# Fitting a minibinder to very short patch repair endonuclease

How do you cover a greasy patch that is surrounded by charge? This site on very short patch repair endonuclease, a bacterial DNA repair enzyme, mixes methionines and aromatic rings with arginines, lysine and a polar loop. A binder has to bury the first group while leaving the second with water or suitable partners.

Target sequence: MTDKVTKDERSRMMAAVRGKDTKPEKLVRSGLFADGFRFRLHAKELPGKPDIVLPRYGTAMFVNGCFWHGHDCPRGRRPASNTEFWNRKLDRNFERDQEKTRALENDGWFVEIVWECRLADDLKRVLRRLRSKRTRLRKAESS

Starting minibinder, 81 residues: MPLFAGVTDPARRAAYEQAYRRLRELADRGLADDFDALRRFLKGLNDYQREFVEDFAARNYDRLSPAEQAVFIGLFDYLDE

In silico complex, binder last:
Amino acid sequence: MTDKVTKDERSRMMAAVRGKDTKPEKLVRSGLFADGFRFRLHAKELPGKPDIVLPRYGTAMFVNGCFWHGHDCPRGRRPASNTEFWNRKLDRNFERDQEKTRALENDGWFVEIVWECRLADDLKRVLRRLRSKRTRLRKAESS
Amino acid sequence: MPLFAGVTDPARRAAYEQAYRRLRELADRGLADDFDALRRFLKGLNDYQREFVEDFAARNYDRLSPAEQAVFIGLFDYLDE
């Protein structure tokens, strides 16, 4: 035990590796903005710290990389070597994702997940749902 | 098949090659357990080099040598503690 590195220092080191504002996130933001939606980024005060929040629509969004979030798709395929390490790491990430979703839902948020491997299709679905909510809100306001 | 053959953007490719060379240097020196060396590696990354570590190298993990894999695992092993 000659290594003096603390858990907090290791966490900060790994956080520095995980950049924010990823390319999939930028594409999702562009789509939301182009369709006239306003949003907040990286709401740290909310459970799970969602990537994008649309408070007017009670919606919290995660833009997930398929590898690190263990998506069942070709881009989420786990490495074939050091499998005990990777399974432990990725299974814990999956468990944390489930906890984040449950916490947000318990607080009344609708949770959207956009996966990198089907980003266009997922974004289209999300936009369709948001447009429907916007229409209902506009109708209620003008009545 | 060269590791970076599919990386068409020159700036991204150059950054990936640079980050990979540095990772290989740590591997060649057997520094996978050396937190100070790993920390210095991480602190020096620009945005494309960070993308290499976080995304490209992870997805291509099985193409790395065992020594390079050990360095990569060292970067992320402490997240579970």
């Amino acid at each position: 035990m000659t290594d003096k590195v603390t858990k907090d220092e290791r966490s900060r080191m790994m956080a520095a590796v995980r950049g924010k504002d990823t390319k999939p996130e930028k594409l999702v933001r562009s789509g939301l903005f182009a369709d006239g939606f306003r949003f907040r980024l990286h709401a740290k005060e909310l459970p799970g710290k969602p990537d994008i929040v649309l408070p007017r629509y009670g919606t919290a969004m995660f833009v997930n990389g398929c590898f690190w979030h263990g998506h069942d798709c070709p881009r989420g395929r786990r490495p074939a070597s050091n499998t005990e390490f990777w399974n432990r790491k990725l299974d814990r990430n999956f468990e944390r994702d489930q906890e984040k979703t449950r916490a947000l839902e318990n607080d009344g948020w609708f949770v959207e997940i956009v996966w990198e491997c089907r980003l266009a299709d997922d974004l289209k679905r999300v936009l369709r749902r948001l447009r429907s909510k916007r229409t209902r809100l506009r109708k209620a306001e003008s009545s | 098949m060269p590791l970076f053959a599919g990386v068409t953007d020159p700036a991204r490719r150059a950054a990936y090659e640079q980050a990979y060379r540095r990772l290989r240097e740590l591997a060649d020196r057997g520094l996978a357990d050396d937190f100070d060396a790993l920390r210095r590696f991480l602190k020096g990354l620009n945005d494309y080099q960070r993308e290499f570590v976080e995304d490209f190298a992870a997805r291509n993990y099985d193409r790395l040598s065992p020594a390079e894999q050990a360095v990569f695992i060292g970067l992320f092993d402490y997240l579970d503690e």

Each candidate is compared with the parent, the best design so far. All structures and binding changes here are computational predictions, not laboratory observations.

## Methionine in place of Leu79, aspartate in place of Glu81

At the binder's tail, Leu79 rests against target Met14 and Glu81 forms a salt bridge with target Arg10. What happens when both change?

Result: Computed binding holds about level, and the parent stays. Met79 reaches target Trp68 instead, while the shorter Asp81 finds no lasting partner.

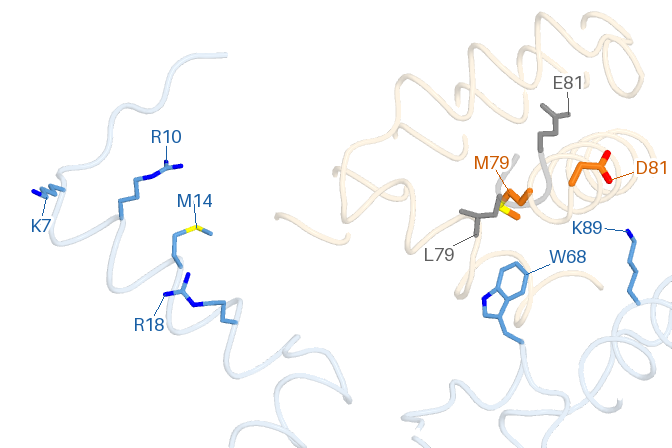
Met79 and Asp81 near target Arg10, Met14 and Trp68, with old side chains gray, new ones orange and target residues blue. Throughout, dashed lines are the polar contacts of just the one model drawn; the text counts only contacts that most of the models share.

## Glutamate in place of Arg59, tryptophan in place of Leu75

Arg59, on helix 3, touches target Phe67 near the similarly positive Arg75. The binder's Leu75, on helix 4, grazes target Met14. Do reversed charge and added bulk matter?

Result: The prediction hardly moves, and neither is kept. The pose shifts, Trp75 makes no steady contact, and Glu59 trades one like-charged neighbor for another, target Glu116.

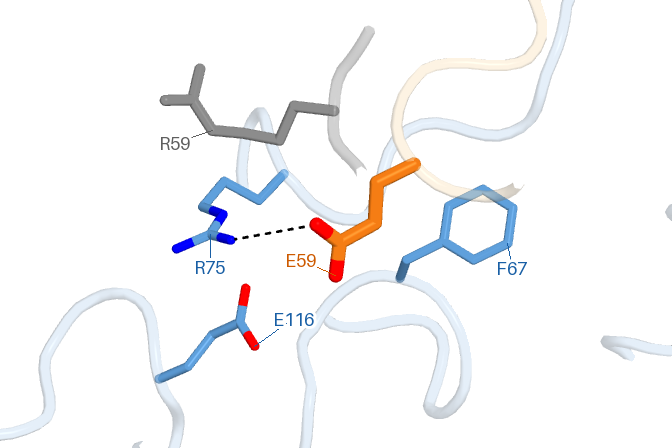
Glutamate in place of Arg59, among target Phe67, Arg75 and Glu116.

## Leucine in place of Tyr61, serine in place of Leu75

Tyr61, on helix 3, lies against target Pro79 and Trp86 and hydrogen-bonds to Asn82. Leu75 only brushes target Met14. How do smaller side chains fare?

Result: Computed binding goes down sharply, and the candidate cannot be placed reliably. Losing the tyrosine ring is a plausible cause, but serine could also weaken helix 4.

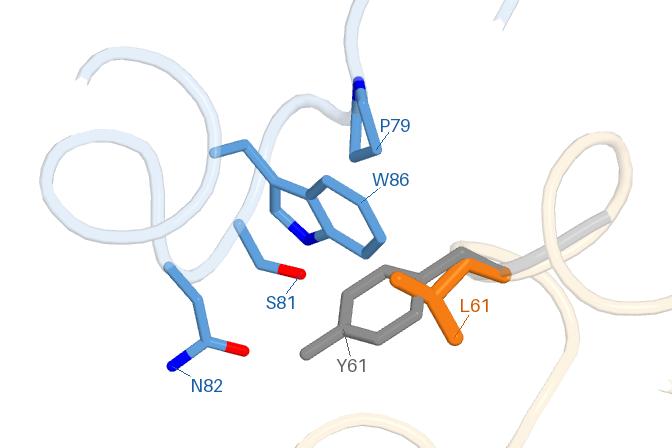
Leucine in place of Tyr61, overlaid on the parent's pose beside target Pro79, Asn82 and Trp86.

## Isoleucine in place of Asp77

Asp77, on helix 4, forms a salt bridge with target Arg88. What does a nonpolar side chain do here?

Result: A predicted loss, with no dependable pose. Isoleucine cannot pair with arginine, and probably suits this charged edge poorly.

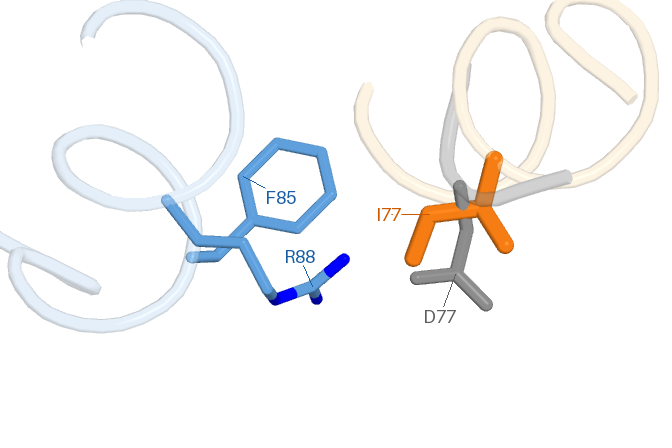
Isoleucine in place of Asp77, overlaid on the parent's pose near target Phe85 and Arg88.

## Aspartate in place of Gln69, leucine in place of Ile73

On helix 4, Gln69 hydrogen-bonds to target Ser81, and Ile73 meets target Asn82 and Phe85. What follows from adding a charge and moving a branch?

Result: The predicted loss is large. With the pose uncertain, contacts cannot tell us which replacement is responsible.

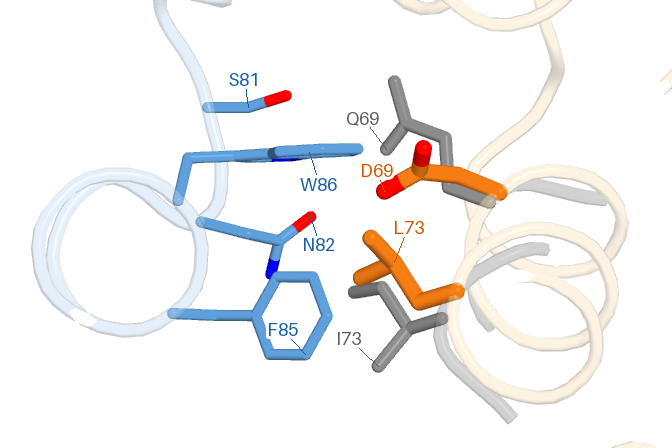
Asp69 and Leu73, overlaid on the parent's pose near target Ser81, Asn82 and Phe85.

## Aspartate in place of Glu81

Glu81 pairs with target Arg10. What if shortening this acid is the only change?

Result: Computed binding is essentially unchanged, so the parent remains. The pose shifts and the salt bridge disappears, suggesting that this terminal pair contributes little.

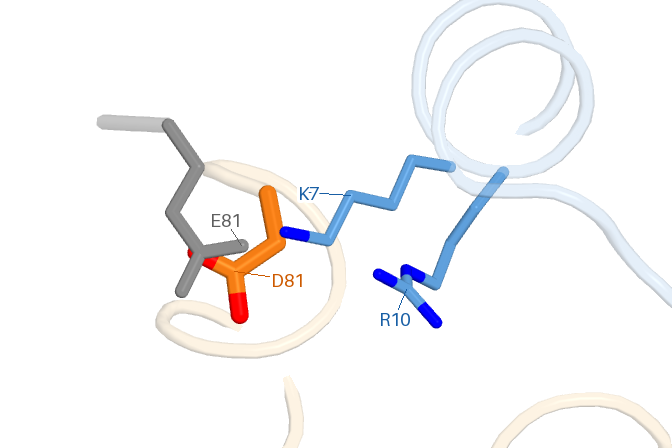
Aspartate in place of Glu81, near target Lys7 and Arg10.

## Glutamate in place of Asp80

Asp80, ending helix 4, bridges to target Arg88 and Lys89. Does a longer acid make a difference?

Result: No appreciable predicted change, and Asp80 stays. Glu80 keeps the bridge to target Lys89 alone, while binder Leu79 picks up target Arg10.

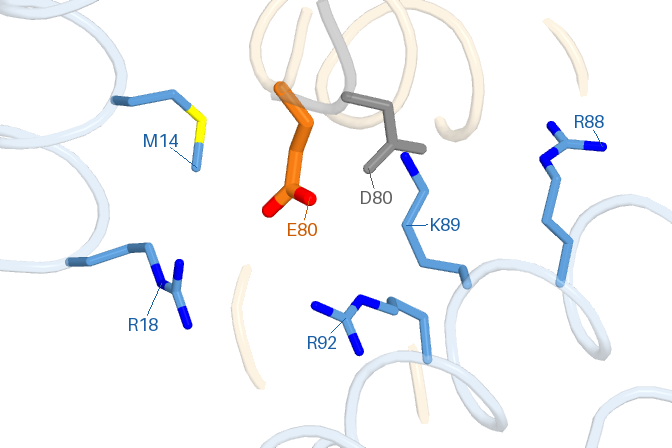
Glutamate in place of Asp80, near target Arg88, Lys89 and Arg92.

## Asparagine in place of Gln69, leucine in place of Asp77

Gln69 bonds to target Ser81, and Asp77 pairs with target Arg88. How do a shorter amide and a hydrocarbon compare?

Result: Computed binding goes down, and no convincing pose emerges. This echoes isoleucine at position 77, although Asn69 may share the cost.

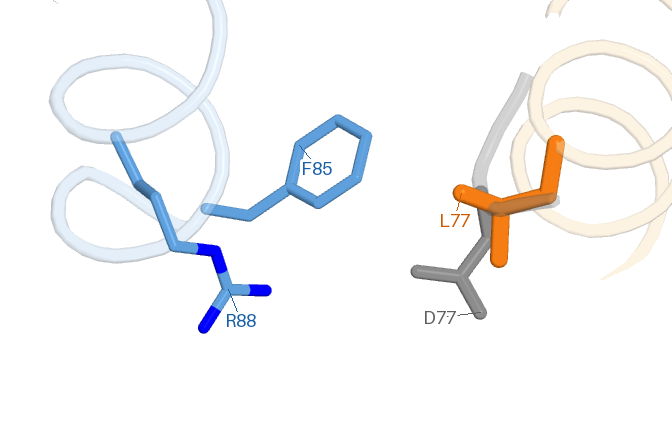
Leucine in place of Asp77, near target Phe85 and Arg88.

## Serine in place of Glu54

Glu54, on helix 3, lies along target Val17 and Arg18 and hydrogen-bonds to the backbone of Gly19. Its own backbone bonds to target Trp68. What does a small, neutral residue do?

Result: Computed binding goes up, making this the new parent. Ser54 hydrogen-bonds to the backbone of target Val17 and retains the Trp68 bond. Elsewhere, binder Lys43 pairs with target Glu9, and binder Tyr78 and Leu79 reach target Met13. Removing a charge from beside nonpolar groups may let the surfaces settle together.

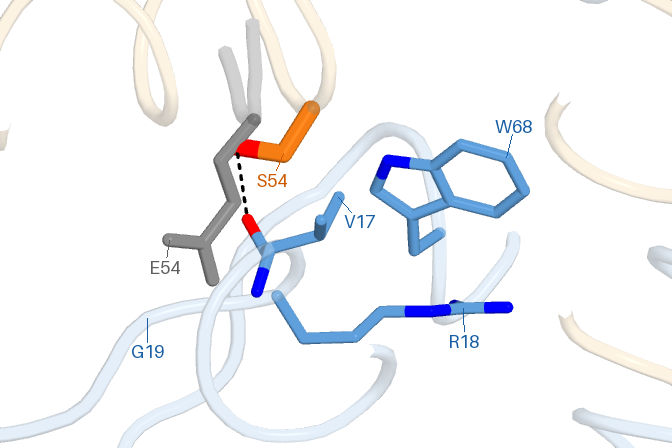
Serine in place of Glu54, beside target Val17, Arg18, Gly19 and Trp68.

## Tryptophan in place of both Arg50 and Tyr61

On helix 3, Arg50 touches target Ala16 and Val17, while Tyr61 covers target Pro79, Ser81, Asn82 and Trp86. What do large rings bring?

Result: A predicted loss. Trp50 meets target Met13 and Ala16, and Trp61 adds a hydrogen bond to target Ser81, but binder Ser54 loses its bond to target Val17 and binder Asp62 leaves target Pro79. The combined bulk may disturb the surrounding fit.

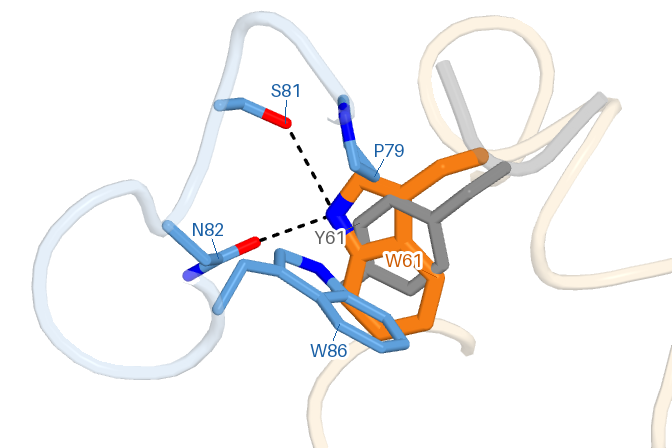
Tryptophan in place of Tyr61, beside target Pro79, Ser81, Asn82 and Trp86.

## Leucine in place of Phe76

Phe76, on helix 4, now contacts target Val17 and Trp68. How does a branched chain compare with its ring?

Result: A predicted gain, and Leu76 is carried forward. It nestles among target Trp68, Phe85 and Trp86, where its smaller shape probably fits better than another flat ring.

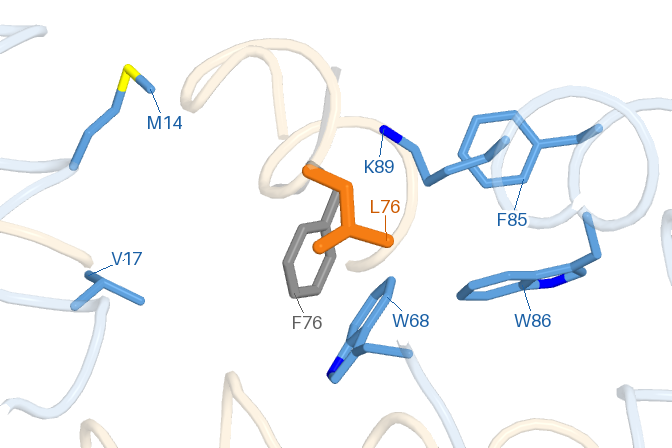
Leucine in place of Phe76, among target Val17, Trp68, Phe85 and Trp86.

## Arginine in place of Phe35, proline in place of Ala58

Phe35, on helix 2, has no stable target contact in this parent. Ala58, on helix 3, sits against target Phe67 and Trp68. What comes of adding a charge and a rigid ring?

Result: Computed binding goes up, and both replacements join the parent. Pro58 touches the same aromatics, while Arg35 lies near the positive target Arg10. Proline often disrupts helices but might fit snugly here; the contacts neither explain the gain nor separate the two effects.

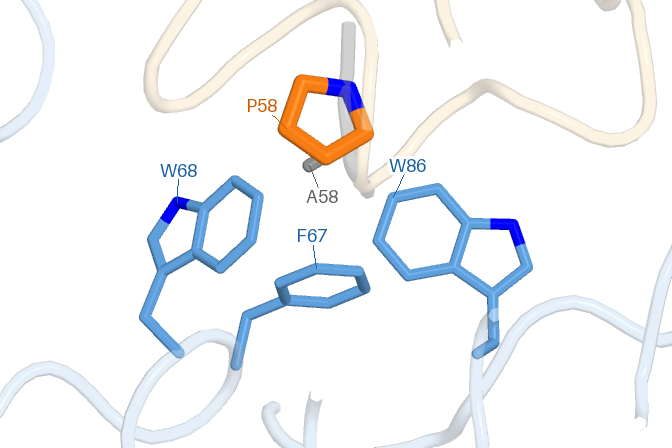
Proline in place of Ala58, near target Phe67, Trp68 and Trp86.

## Phenylalanine in place of Tyr61

Tyr61 covers the target's polar loop and hydrogen-bonds to its Asn82. Does the hydroxyl matter?

Result: Computed binding stays about the same, and tyrosine remains. Phe61 still touches target Pro79, Asn82 and Trp86, while binder Gln69 gains bonds to target Ser81 and Asn82. The ring seems to matter more than the hydroxyl.

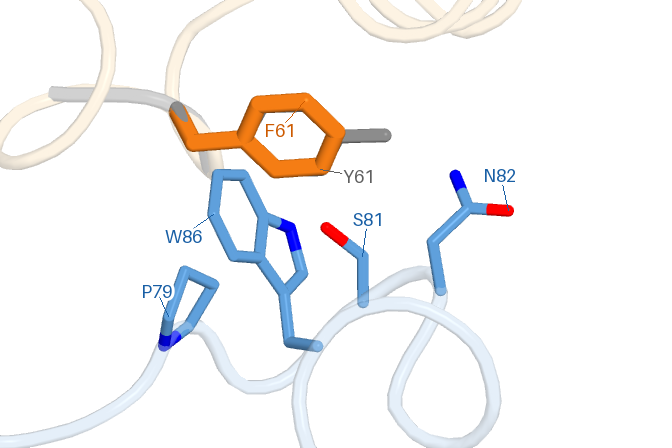
Phenylalanine in place of Tyr61, beside target Pro79, Asn82 and Trp86.

## Serine in place of Thr8, isoleucine in place of Val53

Thr8 sits in a binder loop with no regular target partner, and Val53, on helix 3, touches target Val17. Do these conservative replacements register?

Result: A predicted tie, so neither is adopted. Ser8 stays unengaged, and Ile53 meets the same valine, now joined by binder Arg50.

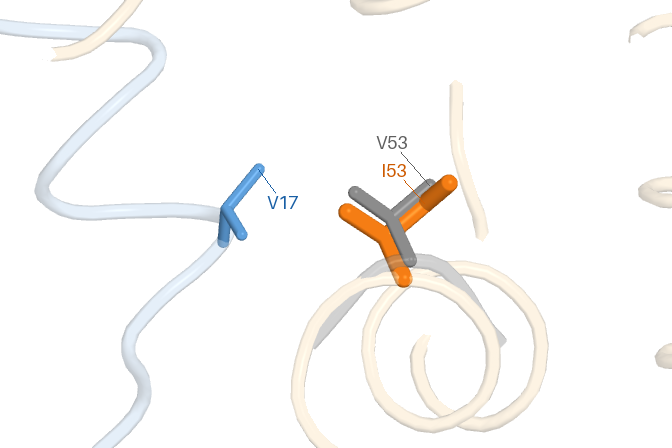
Isoleucine in place of Val53, beside target Val17.

## Asparagine in place of Ser54, tryptophan in place of Tyr61

Ser54 bonds to target Val17 and Trp68, and Tyr61 to target Asn82. What if both grow?

Result: Computed binding goes down. Asn54 bonds to the backbone of target Arg18 and Trp61 to target Ser81 and Asn82, but binder Arg59, Asp62 and Phe72 lose their packing against target Phe67, Pro79 and Trp86, respectively. Both Trp61 candidates show predicted losses, which suggests crowding, though neither isolates it.

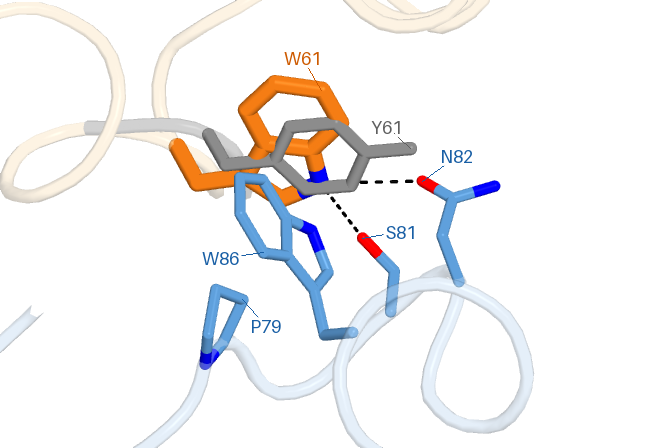
Tryptophan in place of Tyr61, near target Pro79, Ser81, Asn82 and Trp86.

## Asparagine in place of Arg35, leucine in place of Ser54

Arg35 sits near target Arg10, and Ser54 bonds to the backbone of target Val17. What happens without that charge and that hydroxyl?

Result: Predicted binding is steady, and the parent stands. Asn35 makes no lasting contact, while Leu54 lies along target Val17 and Arg18. Packing may offset the missing hydrogen bond, so position 54 apparently need not be small.

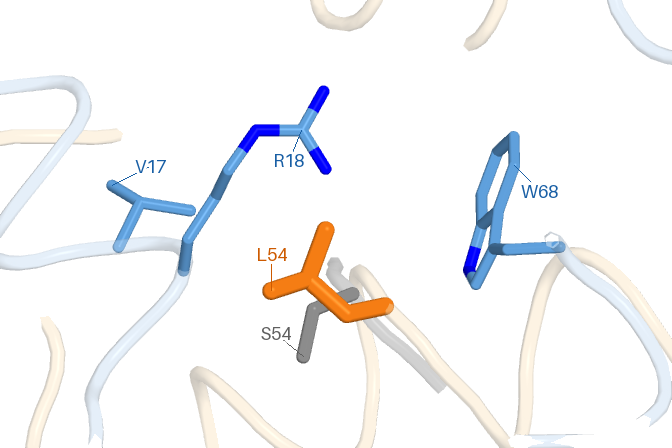
Leucine in place of Ser54, beside target Val17, Arg18 and Trp68.

## Glutamate in place of Asp77

In this parent, Asp77 merely skims target Phe85. Does extra reach change anything?

Result: Little changes in computed binding, and aspartate is retained. Glu77 skims the same ring, though binder Ser54 loses its bond to target Val17. Polarity may matter more here than a particular salt bridge.

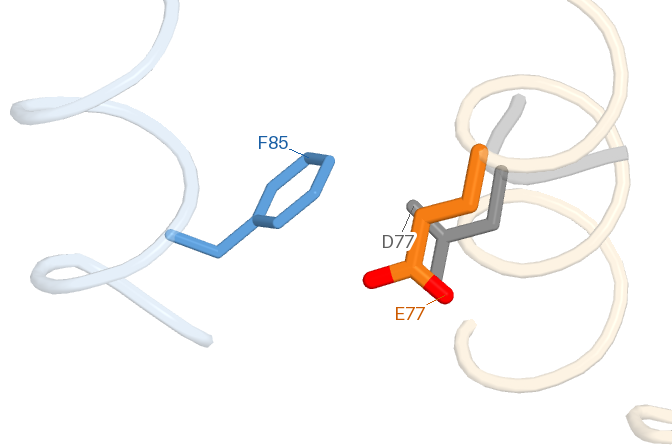
Glutamate in place of Asp77, near target Phe85.

## Glutamine in place of Arg39, valine in place of Ile73

Arg39, on helix 2, contacts target Val5, and Ile73 contacts target Asn82 and Phe85. What does trimming both do?

Result: Neither a predicted gain nor a loss, so the parent is kept. Gln39 still meets target Val5, and Val73 holds on to target Phe85, which may be enough.

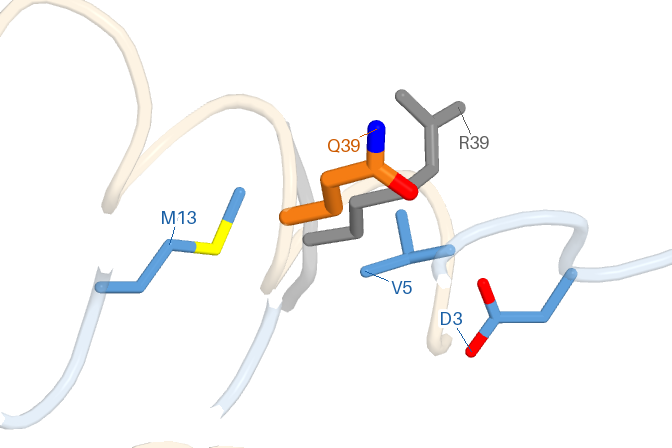
Glutamine in place of Arg39, near target Asp3, Val5 and Met13.

## The final design

The best design of the series carries Arg35, Ser54, Pro58 and Leu76, and its computed binding is far above that of the start.

Final sequence: MPLFAGVTDPARRAAYEQAYRRLRELADRGLADDRDALRRFLKGLNDYQREFVSDFAPRNYDRLSPAEQAVFIGLLDYLDE

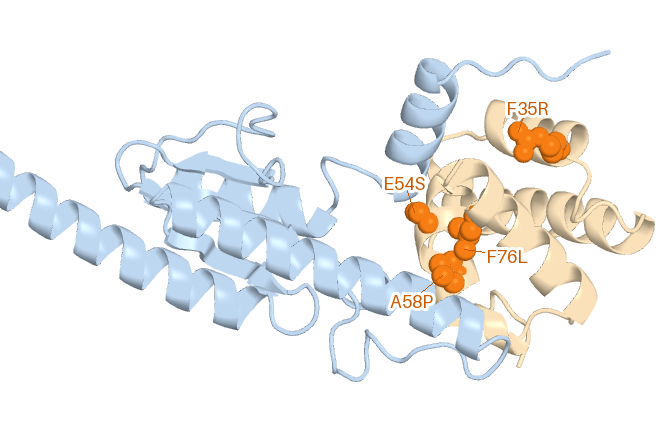
The final complex, with the target pale blue, the binder pale orange and side chains that differ from the start as orange spheres.

## What this target wants

The predictions favor a closely fitted nonpolar center built from helices 3 and 4. Leucine suits binder position 76, among target Trp68, Phe85 and Trp86. Pro58 lies against target Phe67 and Trp68, although its benefit is seen only together with Arg35. Beside target Val17, position 53 accepts valine or isoleucine, and position 54 favors neutral serine over glutamate, with leucine also tolerated in a paired replacement.

At the target's polar loop, the predictions favor tyrosine or phenylalanine at binder position 61, with Asp62 supplying hydrogen bonds next door. Around the rim, either acid serves at positions 77 and 80, the latter pairing with target Lys89.

The changes to avoid are hydrocarbons at position 77 and the combination of Asp69 with Leu73. Leucine and tryptophan at position 61 are also suspect, though each appears only alongside another replacement. An added hydrogen bond is no assurance of a predicted gain when neighboring contacts are lost.